Designing a minibinder for the bacterial nucleoid-associated protein IPN74_14000

Target, IPN74_14000: MFGNLFGDMEEMQRRLQEKLALIEAEAEAGEGAVKVTANGNREVVNIRINPDLLKNGDPEELEDLLVVAINRALADASEKGGAESQKMMKDLLPPGMDDLLG

Starting binder: MSDDDDDKPIRMKVRFEVDDPDDAKKLLRIVRAAAKAAGIDEVKVEVKIIGDDDDEEEVLELD

Nothing here is measured; all structures and outcomes are predictions.

With a budget only for improvements, does changing binder arginine 11 to methionine, phenylalanine 16 to aspartate and leucine 27 to isoleucine qualify? It doesn't; predicted binding falls, and the starting binder stays. Met11 keeps the backbone hydrogen bonds to target Arg42 and Val44. However, Asp16 only grazes target Ile47, which the phenylalanine covered, and Ile27 loses target Ile49. Reduced hydrophobic packing is the likely cost.

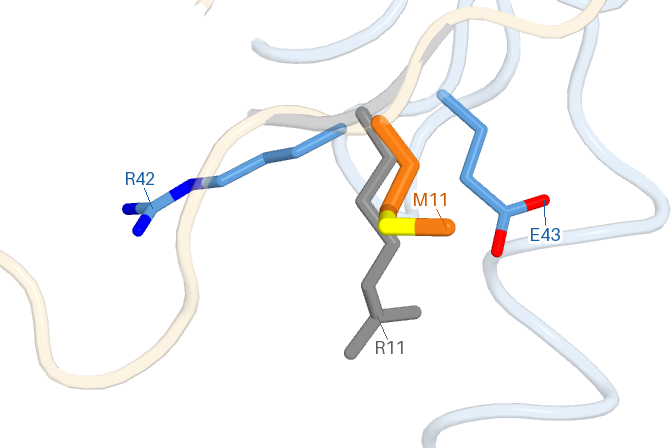
Arginine 11 to methionine is shown by target Arg42 and Glu43, with the old side chain gray, the new one orange and target residues blue. Here and below, any dashes link polar atoms that lie close in one sampled model; some don't hold up in repeat predictions, and the text doesn't count them.

Is binding stronger or weaker with proline 9 to lysine and valine 31 to methionine? Stronger, by prediction, making this the best design so far. Binder position 9 remains peripheral, but Met31 rests against target Ile47 and Leu66, which valine hardly reached. Its longer nonpolar chain plausibly outweighs the contacts lost by binder Leu27 and Ala34, though neither replacement is tested alone.

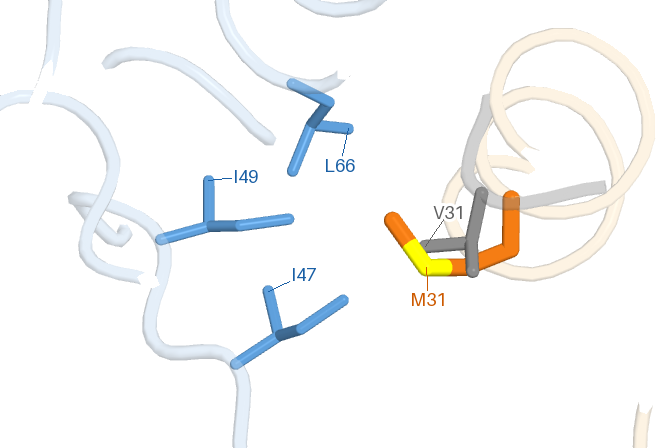
Valine 31 to methionine is shown with target Ile47, Ile49 and Leu66.

Are serine 2 to asparagine and lysine 8 to phenylalanine a gain, a loss or neutral? Neutral in the prediction, so neither is kept. Binder position 2 has no lasting contact either way, and Phe8 merely brushes target Arg42, where lysine packed. That loop contact seems to matter little.

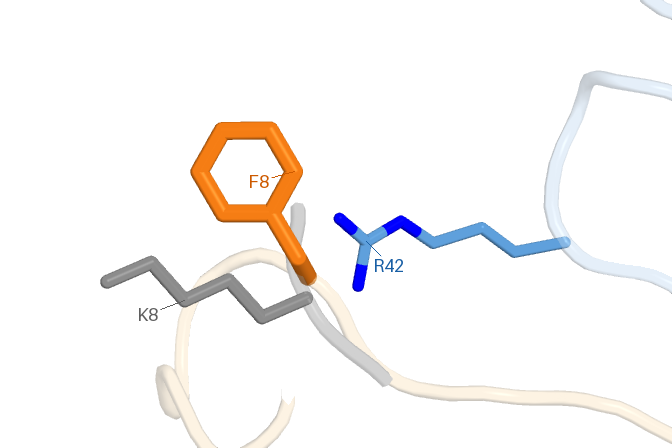
Lysine 8 to phenylalanine appears beside target Arg42.

Is it true that lysine 8 to asparagine and lysine 9 to proline would impair recognition? No; predicted recognition holds steady, and the pair is left behind. Asn8 adds hydrogen bonds to target Asn41 and Arg42, and binder Arg11 gains a salt bridge to target Glu43. Such polar contacts may earn little because they replace favorable interactions with water.

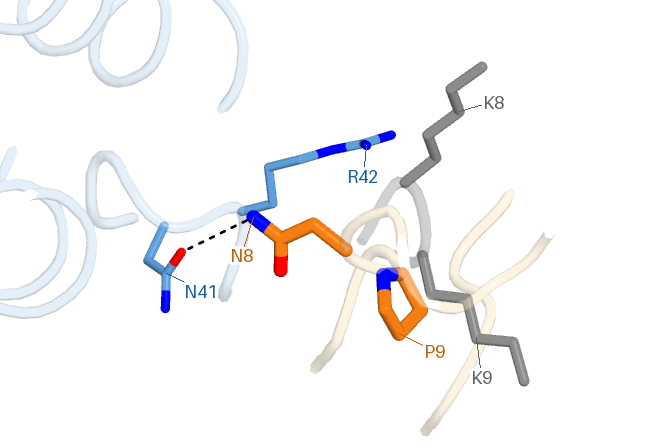
Lysine 8 to asparagine and lysine 9 to proline appear with target Asn41 and Arg42.

Would I regret ordering aspartate 4 to glutamate with lysine 44 to leucine? Not really; computed binding is about the same, though neither is adopted. These binder positions have no stable hold on the target before or after.

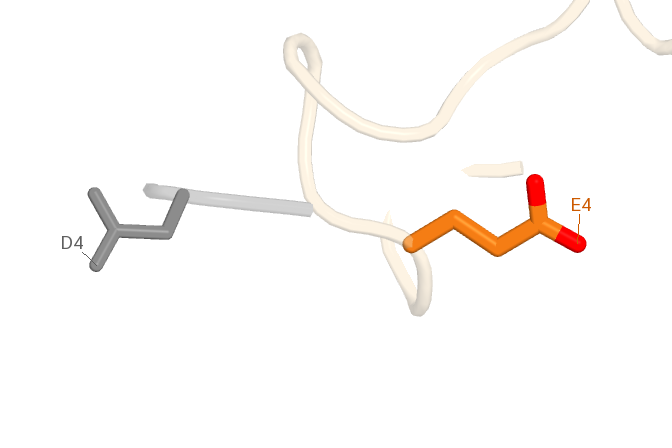
Aspartate 4 to glutamate is shown with the old binder overlaid on the new pose and no target residue nearby.

How would arginine 11 to glutamate and lysine 26 to glycine change the interaction? They are predicted to weaken it greatly and are dropped. Glu11 preserves the strand pairing but loses a hydrogen bond to the backbone of target Asn41 and brings negative charge near target Glu43. Gly26 gives up lysine's contacts with target Leu54 and Lys55 and may loosen the binder's helix. Either replacement could be responsible.

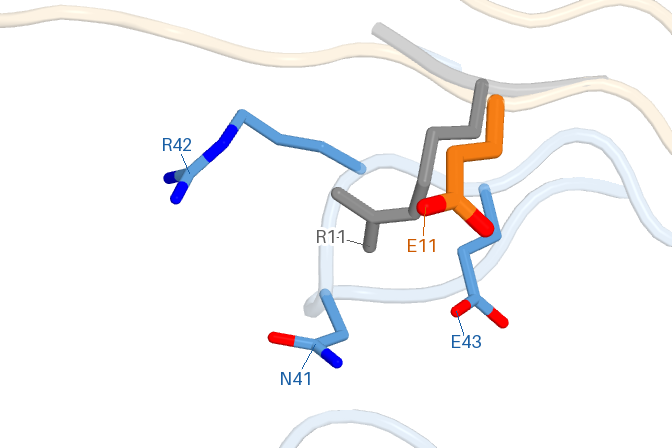
Arginine 11 to glutamate is drawn with target Asn41, Arg42 and Glu43.

If I can afford only gains, do lysine 8 to phenylalanine, lysine 13 to arginine and proline 21 to lysine qualify? They don't; modelled binding is flat, so they are set aside. Phe8 lies against target Arg42 as lysine did, Arg13 retains a backbone bond to target Val44, and binder position 21 stays out of contact. Binder Met31 loses target Leu66 without evident net cost.

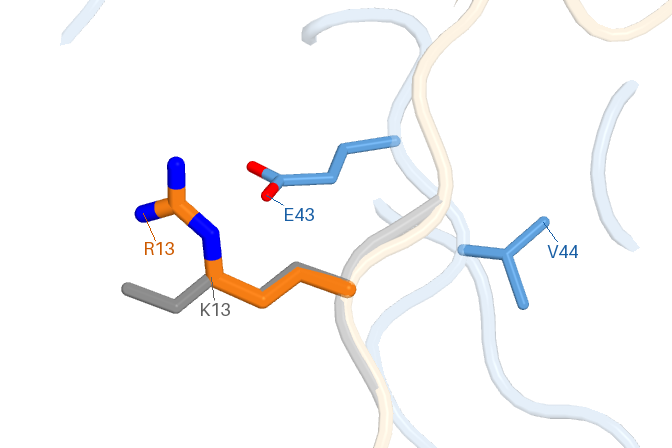
Lysine 13 to arginine appears with target Glu43 and Val44.

Which word fits binding after methionine 12 to leucine and alanine 38 to threonine, stronger or weaker? Neither; it is predicted to be about equal, and the pair is not kept. Leu12 holds target Val44 but loses Ile47 and Ile70, while Thr38, on the helix, settles against target Val67 and Ile70, which alanine only skimmed. The two effects may cancel.

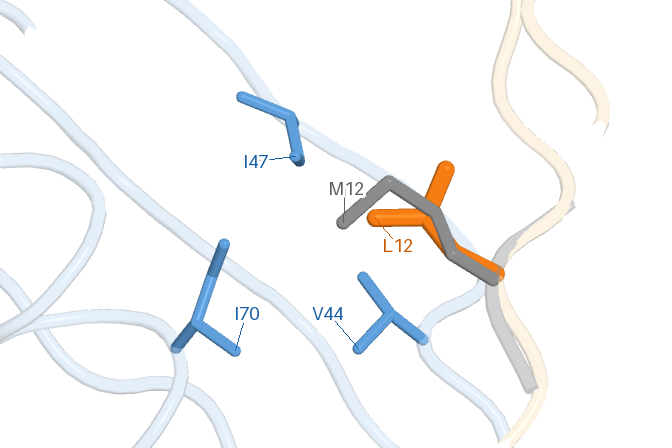
Methionine 12 to leucine is shown with target Val44, Ile47 and Ile70.

Do aspartate 7 to alanine and isoleucine 10 to threonine count as gain, loss or neutral? Neutral, as computed, so neither carries forward. Ala7 loses a hydrogen bond to target Arg42, and Thr10 leans on that arginine instead of target Leu74. This end of the binder's strand appears adaptable.

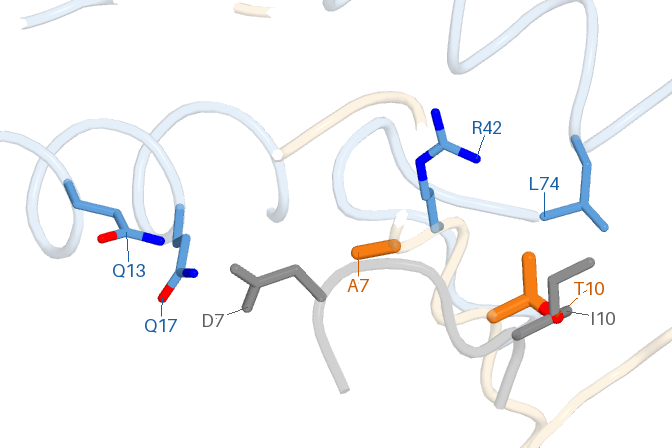
Isoleucine 10 to threonine and aspartate 7 to alanine appear with target Gln13, Gln17, Arg42 and Leu74.

Alanine 33 to arginine with glutamate 58 to leucine would impair recognition: true? Not true; predicted recognition improves, and this becomes the best design so far. Arg33 sits against target Glu63 as alanine did, but now offers a complementary charge. Position 58 has no steady target contact either way, although leucine might stabilize its binder strand. The credit cannot be divided.

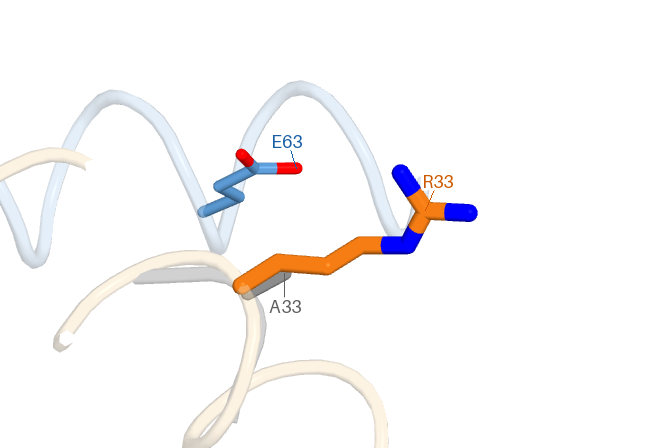
Alanine 33 to arginine is drawn beside target Glu63.

Is methionine 31 to tryptophan with arginine 33 to glutamine an order I'd regret? Probably; predicted binding is far worse, and both are discarded. No reliable bound structure emerges, so the new contacts are unknown. Tryptophan may be too bulky for methionine's place against target Ile47 and Leu66, and glutamine removes the positive charge beside target Glu63.

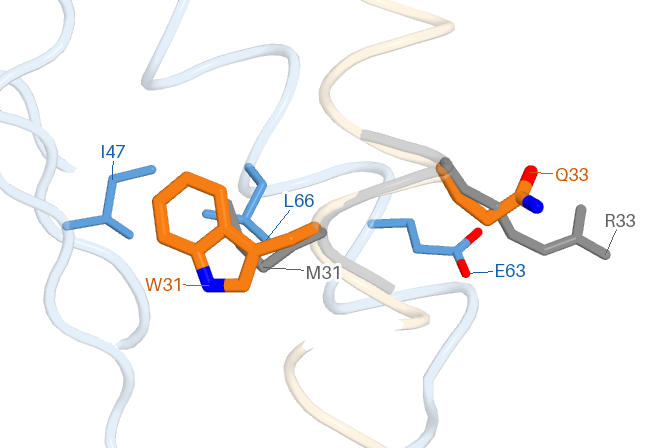
Methionine 31 to tryptophan and arginine 33 to glutamine appear with target Ile47, Glu63 and Leu66.

What would methionine 12 to valine and leucine 27 to histidine do to the interaction? They are expected to weaken it sharply and are rejected. The binder cannot be placed with confidence. Valine may be too short to span target Val44, Ile47 and Ile70 as methionine does, and the more polar histidine may suit target Leu54 poorly.

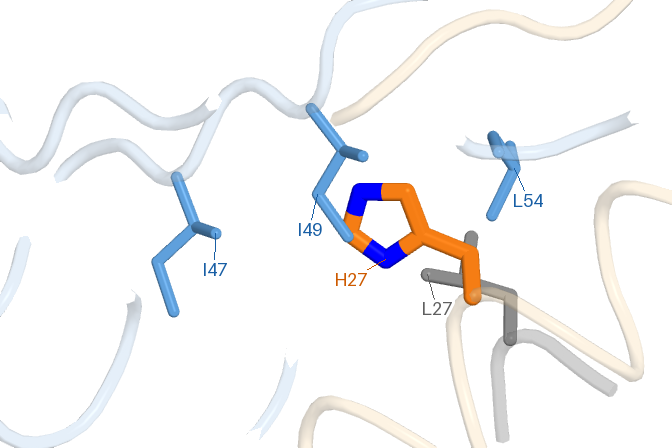
Leucine 27 to histidine is shown with target Ile47, Ile49 and Leu54.

Do aspartate 7 to leucine, lysine 9 to glutamine and methionine 12 to phenylalanine merit money reserved for improvements? They don't; computed binding drops steeply, and none is kept. Leu7 loses a hydrogen bond to target Gln17, Gln9 loses a marginal contact, and Phe12 misses target Ile70. Binder Arg11 also loses its backbone bonds to target Arg42 and Val44. The rigid ring may displace the strand, though the loop replacements could contribute.

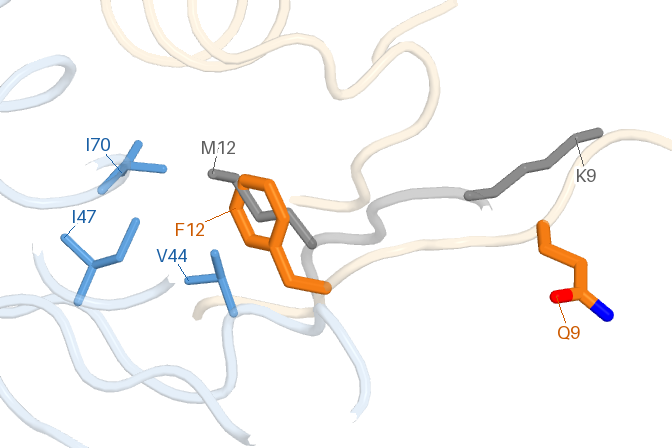
Methionine 12 to phenylalanine and lysine 9 to glutamine appear with target Val44, Ile47 and Ile70.

Is binding stronger or weaker with methionine 12 to aspartate, isoleucine 30 to methionine and arginine 33 to lysine? Much weaker, by prediction, so all are dropped. The complex is too uncertain to read contacts from. The likeliest problem is aspartate's charge facing target Val44, Ile47 and Ile70, since Met30 remains nonpolar and Lys33 remains positive.

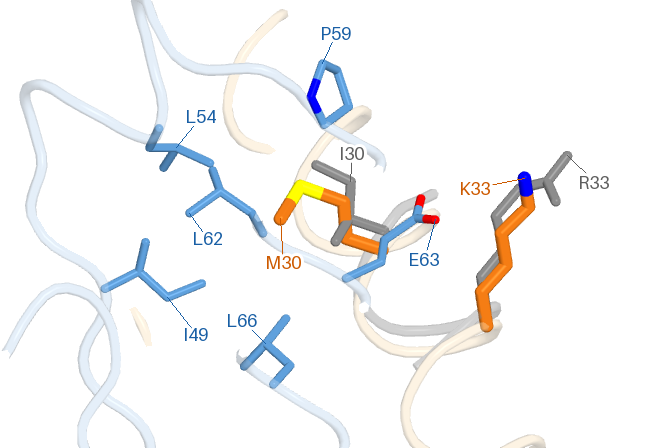
Isoleucine 30 to methionine and arginine 33 to lysine are drawn with target residues including Pro59, Leu62 and Glu63.

Would you call leucine 27 to arginine with isoleucine 40 to valine a gain, a loss or neutral? A predicted loss, leaving the best design so far unchanged. Arg27 still meets target Leu54 but brings charge to a nonpolar spot, and the shorter Val40 no longer reaches target Ile70. Binder Met12, Phe16 and Asp20 also lose contacts, suggesting a wider disturbance.

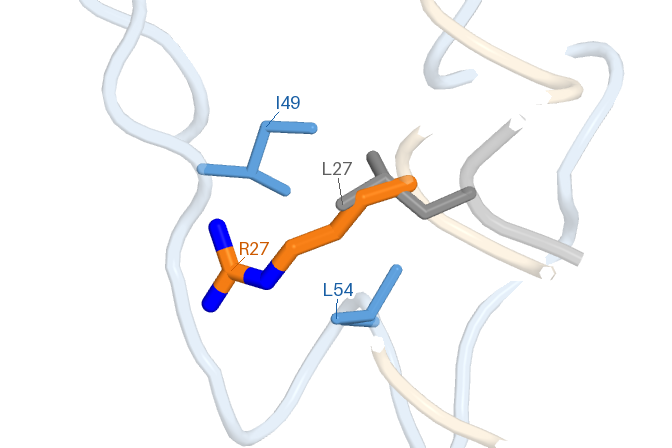
Leucine 27 to arginine appears with target Ile49 and Leu54.

Is it true that methionine 1 to serine, glutamate 46 to valine and aspartate 54 to glutamate would impair recognition? No; modelled recognition improves, and all three join the best design so far. None of these binder positions steadily touches the target before or after, so contacts don't explain the gain. Valine favors strands and might steady the binder's fold.

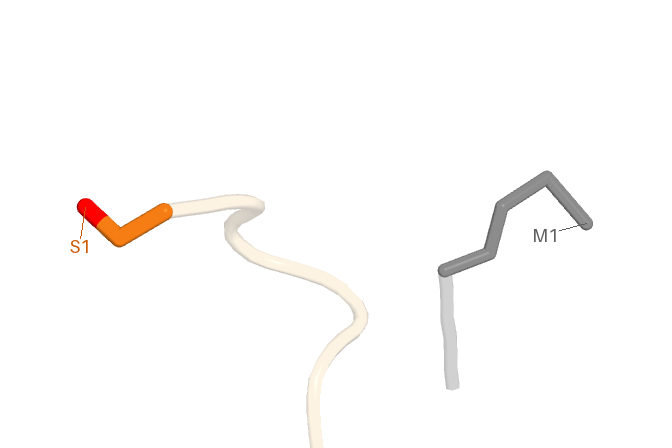
Methionine 1 to serine is shown with the old binder overlaid on the new pose and no target residue nearby.

Would I regret ordering lysine 8 to arginine, leucine 27 to glutamate and isoleucine 30 to methionine? Probably; predicted binding is far worse, and they are not retained. Arg8 stays marginal, Glu27 still meets target Leu54, and Met30 keeps target Pro59, Leu62 and Glu63. Yet binder Met12 loses target Ile70, and binder Phe16 loses target Ile49. The same losses accompany Arg27, suggesting that either charge at binder position 27 unsettles the hydrophobic packing.

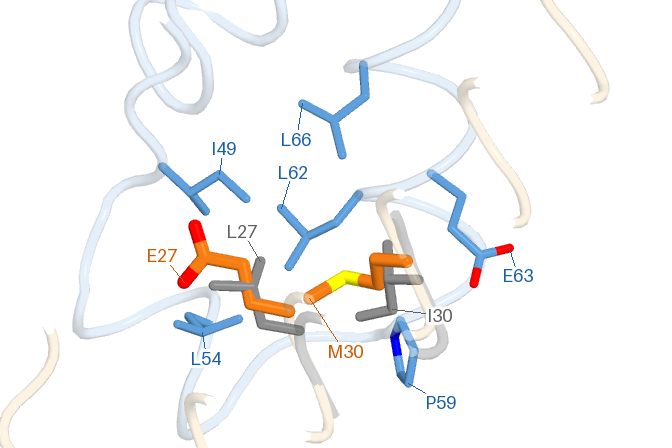
Isoleucine 30 to methionine and leucine 27 to glutamate appear with target residues including Ile49, Leu54, Pro59 and Leu62.

The best design overall carries Ser1, Lys9, Met31, Arg33, Val46, Glu54 and Leu58. It has a confidently modelled interface and is predicted to bind far better than the starting binder.

Final binder: SSDDDDDKKIRMKVRFEVDDPDDAKKLLRIMRRAAKAAGIDEVKVVVKIIGDDEDEELVLELD

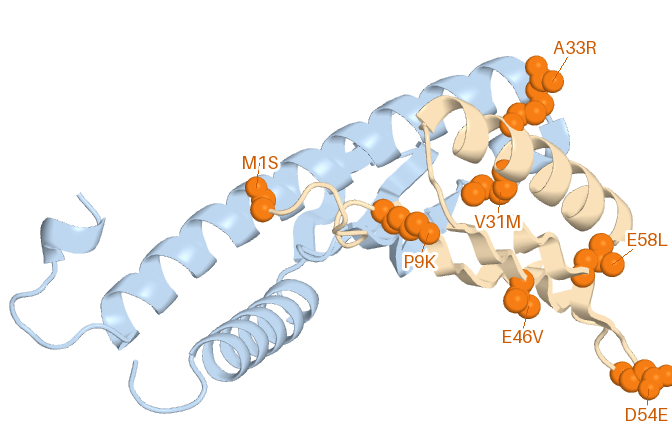
The final complex shows the target in pale blue and the binder in pale orange, with side chains that differ from the start as orange spheres.

For this target, the predictions favor a binder strand that pairs through the backbone of positions 11 and 13 with target Arg42 and Val44. Nonpolar side chains on that strand, Met12, Val14 and Phe16, cover target Val44, Ile47, Ile49 and Ile70. From the binder's helix, Leu27, Ile30 and the flexible Met31 extend this cover to target Leu54, Leu62 and Leu66. Complementary charges line the edge: binder Arg33 forms a salt bridge with target Glu63, and binder Asp20 and Asp23 pair with target Lys55. Binder Arg11 and Lys26 add hydrogen bonds to the target's backbone.

The predictions argue against polar or charged residues at binder positions 12, 16 and 27, valine or phenylalanine at 12, tryptophan at 31, an acid at 11 and glycine at 26, although each warning rests on replacements made in combination. Extra polar contacts from the loop around binder position 8 bring no predicted benefit.